Biochemist: The target is a metallophosphoesterase from Novosphingobium.

Target sequence: MPLPGRERIYVELMLGKLRKLFANPTPAQKPSLPHRERVYAIGDIHGRLDLFETLLETIKNDEAARGPAQTTLVLLGDLIDRGQDSAGVLARARQLSSERHVEILCGNHEEMLLTSLEDSTALRSFLRFGGLETLASYGLAPETVADMEIDEVRDAARRHIPEQDLEFIRSFRKLVRIGDYIFVHAGLRPGVPIETQLGSDCRWIREPFLSHTGNFGGFVVHGHTITEEPDERDNRLGIDTGAYVHGTLTAVGIEGTERWYLTAEDGTHENHQTGATVAA

Starting binder: MYEGMTPKERRKAIVRPILAEVRKAEAEYYDPAKERAARGTDPDALSVEDLVMMMAISDAAQGLEALL

Structural biologist: Every structure and outcome here is a computed prediction, and none comes from a binding assay.

Biochemist: The first trial is Y2F, near the binder's N-terminus. What happens?

Structural biologist: Predicted binding is essentially unchanged. Neither tyrosine nor phenylalanine makes a lasting contact with the target from this loop, so the hydroxyl probably has little to contribute. The starting design remains the template, the best so far, against which each mutation is compared.

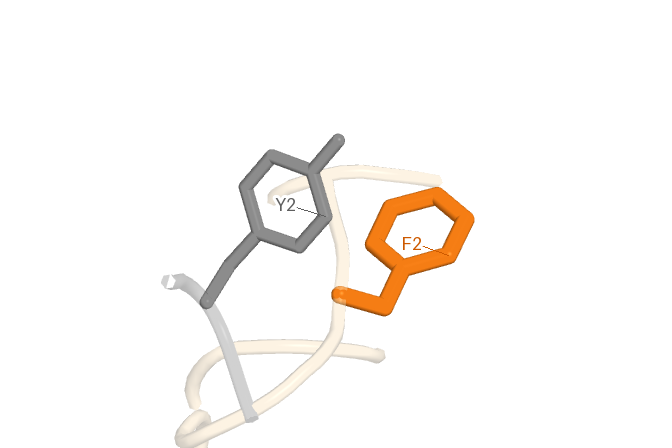
Y2F, with the old binder overlaid on the new pose, the old side chain gray and the new one orange; target residues, blue in close-ups, are too distant to appear. Dashes in these pictures mark polar contacts in a single prediction; the description keeps to bonds found in a majority of the models.

Biochemist: What about S58M, in helix 2?

Structural biologist: No appreciable change is predicted. Serine only grazes the target's R82 and R206, whereas methionine lies against its W204. A greasy side chain suits tryptophan, but other binder residues already cover that ring, which may be why it adds little. S58 stays.

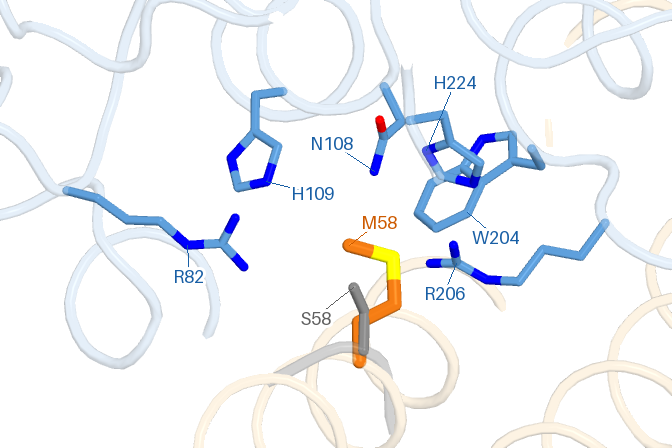
S58M with target residues including R82, W204 and R206.

Biochemist: And M54F, one turn earlier?

Structural biologist: The prediction is level with the template, so M54 stays. Both side chains rest on the target's W204, suggesting that either hydrophobic shape serves. Elsewhere, the binder's K34 gains bonds to target S200 and D201, while its Y30 loses some of its hold on them.

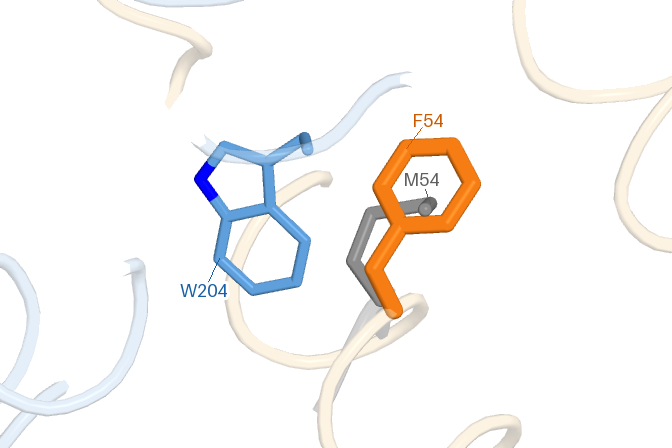
M54F beside the target's W204.

Biochemist: How does D44E fare, in the loop between the helices?

Structural biologist: It brings neither a predicted gain nor a loss. Glutamate reaches the target's K174 for a salt bridge and preserves aspartate's hydrogen bond to the backbone of target G199. The loop's main chain still bonds to target S200 and R203, so the anchoring seems indifferent to the extra length. D44 stays.

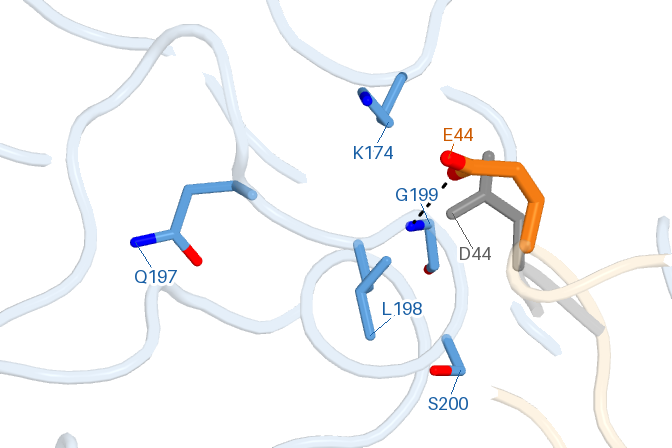
D44E with target residues including K174, G199 and S200.

Biochemist: What does D31E do in helix 1?

Structural biologist: It gives a predicted gain and becomes part of the template. Both aspartate and glutamate form a salt bridge with the target's R189, so the contacts don't explain the difference. Glutamate might meet the arginine more comfortably, and it generally suits helices better, but both ideas are inferences.

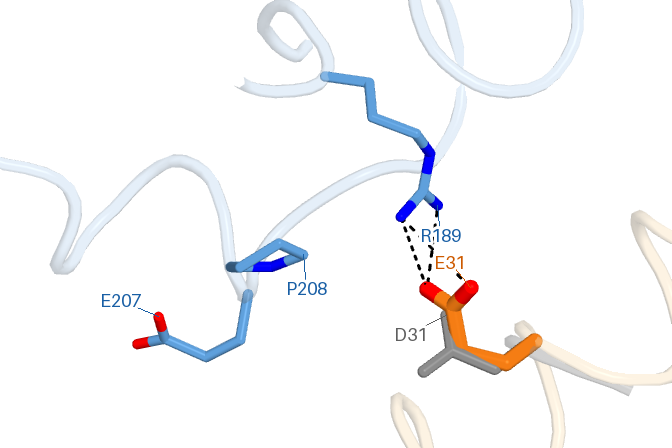
D31E with the target's R189, E207 and P208.

Biochemist: And D44E on this new template?

Structural biologist: Again the prediction hardly moves. The hydrogen bonds persist, the salt bridge to target K174 returns, and glutamate also touches target L198. Exposed charge pairs often repay little more than the cost of shedding water, which could apply here. We keep D44.

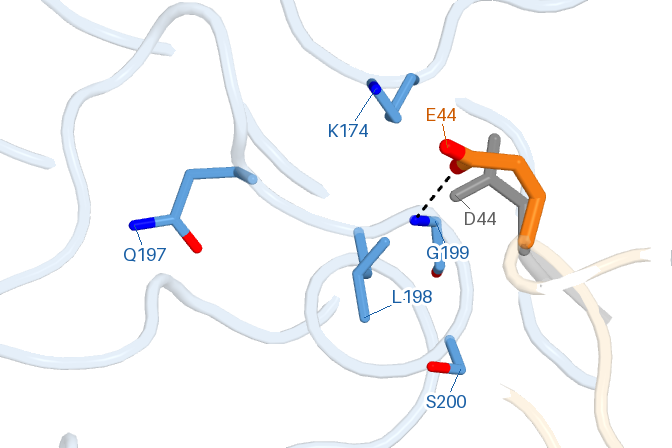
D44E in the E31 binder, with target residues including K174, L198 and G199.

Biochemist: What comes of A66F, near the end of helix 2?

Structural biologist: Predicted binding stays about where it is. Alanine touches the target's V245, and phenylalanine extends that contact to its Y244. This hydrophobic patch apparently has room for a ring without rewarding it, so alanine remains.

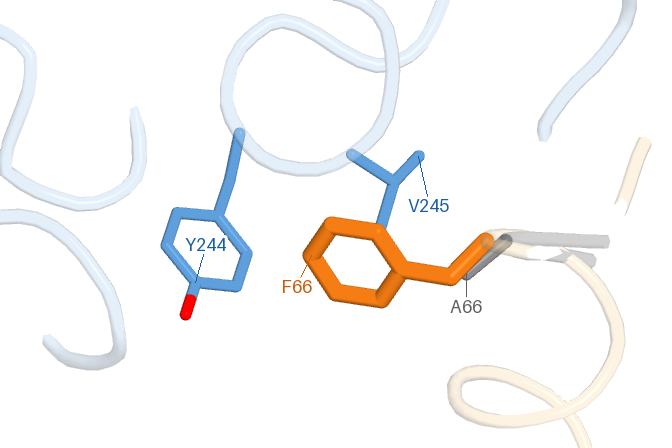
A66F against the target's Y244 and V245.

Biochemist: And its neighbor, with E65Q?

Structural biologist: That is neutral in the predictions too. Like glutamate, glutamine lies along the target's I226 and hydrogen-bonds to its H246, and it adds a bond from its own backbone to that histidine. The negative charge looks dispensable on this template, but E65 stays.

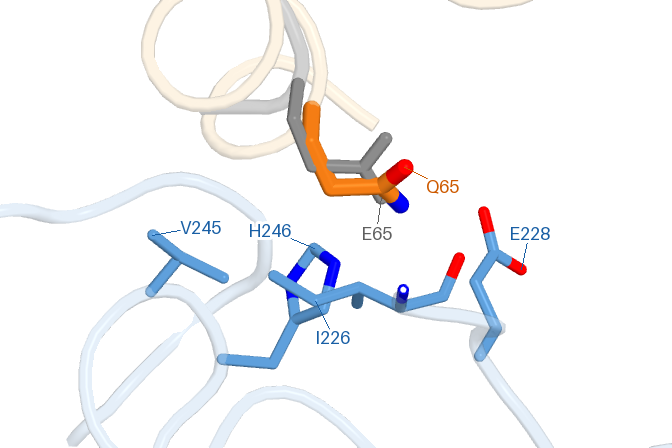
E65Q with target residues including I226 and H246.

Biochemist: How does R23Y turn out, in helix 1?

Structural biologist: The result is a predicted gain. Arginine sits against the target's R206, putting positive charge beside positive charge. Tyrosine keeps that contact without the repulsion and spreads onto target E207 and L210. Charge relief and the broader fit may both help. Elsewhere, binder K34 forms a salt bridge with target D201, and binder S58 settles against target W204. The template now carries Y23 and E31.

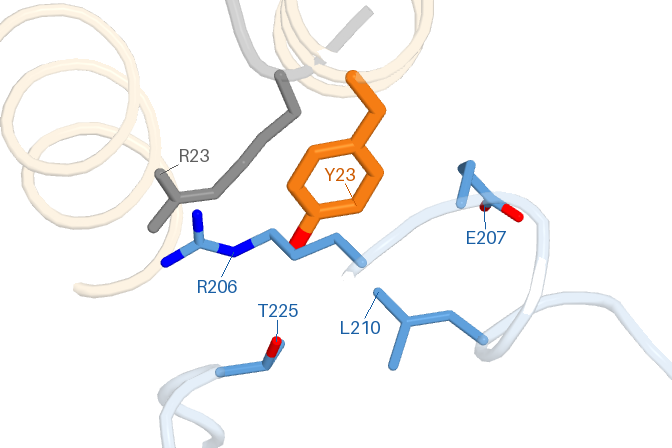
R23Y with target residues including R206, E207 and L210.

Biochemist: What about M55L, in helix 2?

Structural biologist: There is no real predicted difference. Methionine nestles among the target's H109, M112, F129 and W204. Leucine loses H109 but keeps the others, which suggests that filling the hydrophobic part of this site is what matters. M55 is retained.

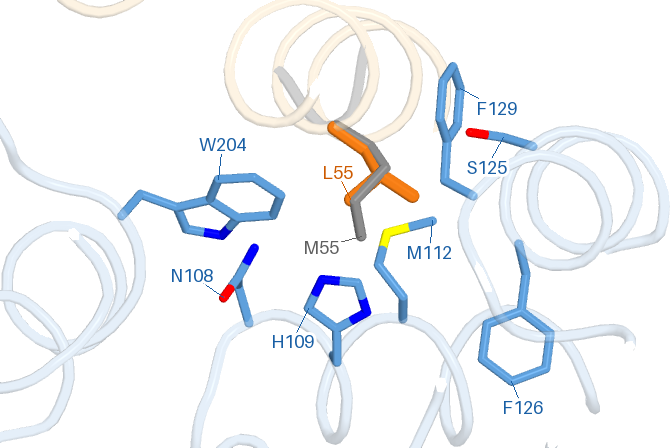
M55L with target residues including H109, M112, F129 and W204.

Biochemist: And Q62P, further along that helix?

Structural biologist: A predicted loss, so Q62 stays. Glutamine hydrogen-bonds to the target's R82 and the backbone of its H224, and leans on its I226. Proline gives all that up and touches target Y244 instead. It also lacks the backbone NH that a helix relies on, so the loss could reflect missing bonds, a distorted helix or both.

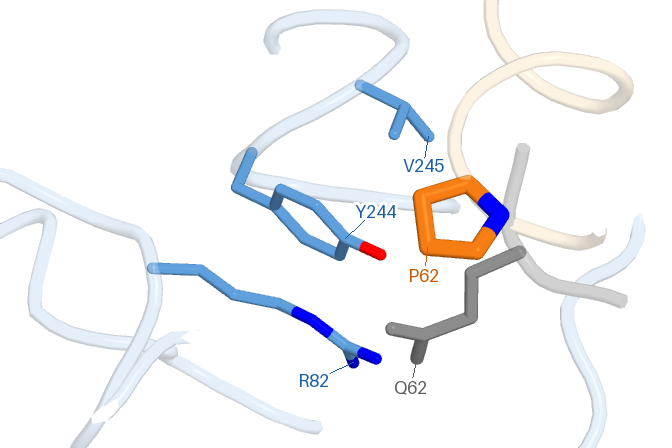
Q62P, with the old binder overlaid on the new pose, near the target's R82, Y244 and V245.

Biochemist: What happens with Y23F?

Structural biologist: Removing the hydroxyl produces a predicted loss. Phenylalanine still meets the target's R206 but no longer reaches E207 or L210. Elsewhere, the salt bridge from binder D59 to target R82 disappears, as does binder Q62's bond to target H224. Both rings are uncharged, so avoiding repulsion is probably not all that tyrosine offers. Its polar tip may help seat the ring, although no hydrogen bond from it is apparent. Y23 stays.

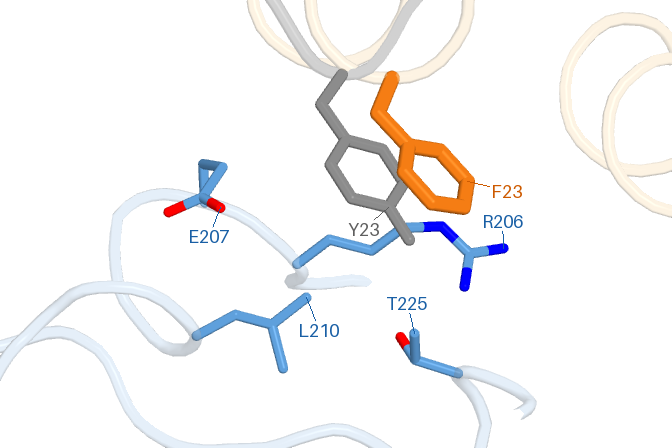
Y23F with target residues including R206, E207 and L210.

Biochemist: How about K34R, late in helix 1?

Structural biologist: It comes out even in predicted binding, and K34 remains. Both residues form a salt bridge with the target's D201 while lying close to its positively charged R189. Arginine also touches target L198, but the same mix of attraction and repulsion persists, which may explain the tie.

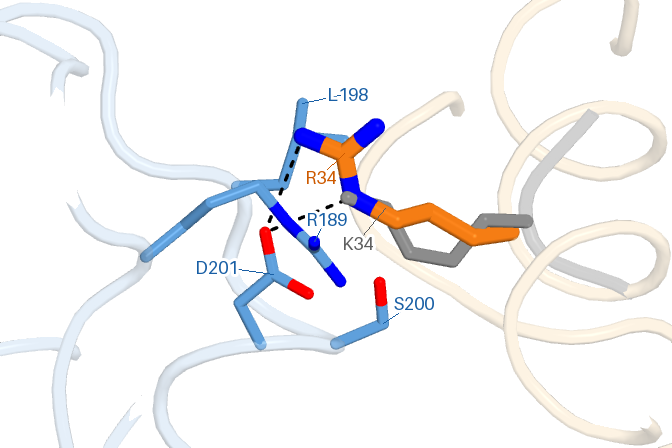
K34R with target residues including R189, L198 and D201.

Biochemist: And E26K, in the same helix?

Structural biologist: Reversing that charge leads to a predicted loss, so E26 stays. Glutamate forms a salt bridge with the target's R206. Lysine still lies against R206 and reaches target W204, but cannot pair with arginine, which is the likely cost. Binder Y23 also slips off target L210.

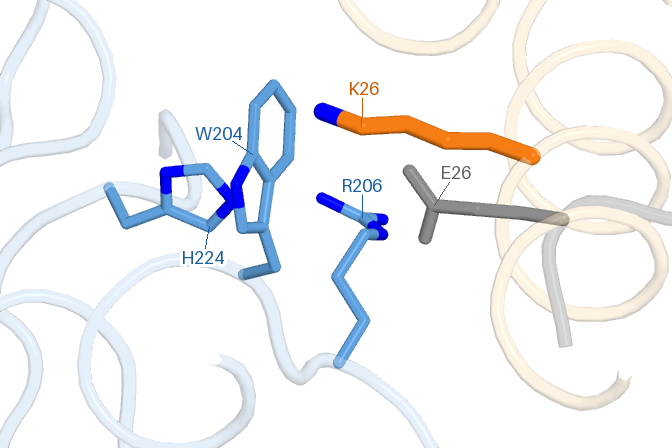
E26K with the target's W204, R206 and H224.

Biochemist: Which design is best overall?

Structural biologist: The one carrying R23Y+D31E. It shows a large predicted gain over the start, and its interface is modelled with confidence.

Final binder: MYEGMTPKERRKAIVRPILAEVYKAEAEYYEPAKERAARGTDPDALSVEDLVMMMAISDAAQGLEALL

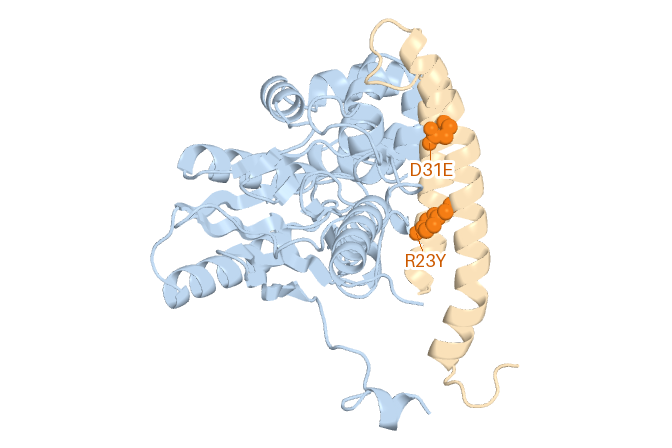
The final complex, with the target pale blue, the binder pale orange and the side chains that differ from the start as orange spheres.

Biochemist: So what does this target want from a binder?

Structural biologist: The predictions favor acidic or neutral polar partners for its arginines. On the binder, that means glutamate at 26 for target R206, glutamate at 31 for target R189, and tyrosine at 23 across target R206, E207 and L210. Binder D59 and Q62 engage target R82.

The modelled hydrophobic core has binder L51, M54 and M55 around target W204, with M55 also reaching target M112 and F129. Phenylalanine at 54 or leucine at 55 serves about equally well. Binder Y30 and the loop at D44 hydrogen-bond to the target's G199 to R203 stretch, while binder K34 pairs with target D201, and binder K8 and K12 with target E228. The trials don't establish how much those contacts contribute.

The predictions argue against arginine or phenylalanine at binder position 23, lysine at 26 and proline at 62. Larger side chains at 44, 58 and 66 add contacts without a predicted gain, so matching charge and fit around the target's arginines looks more useful than adding bulk.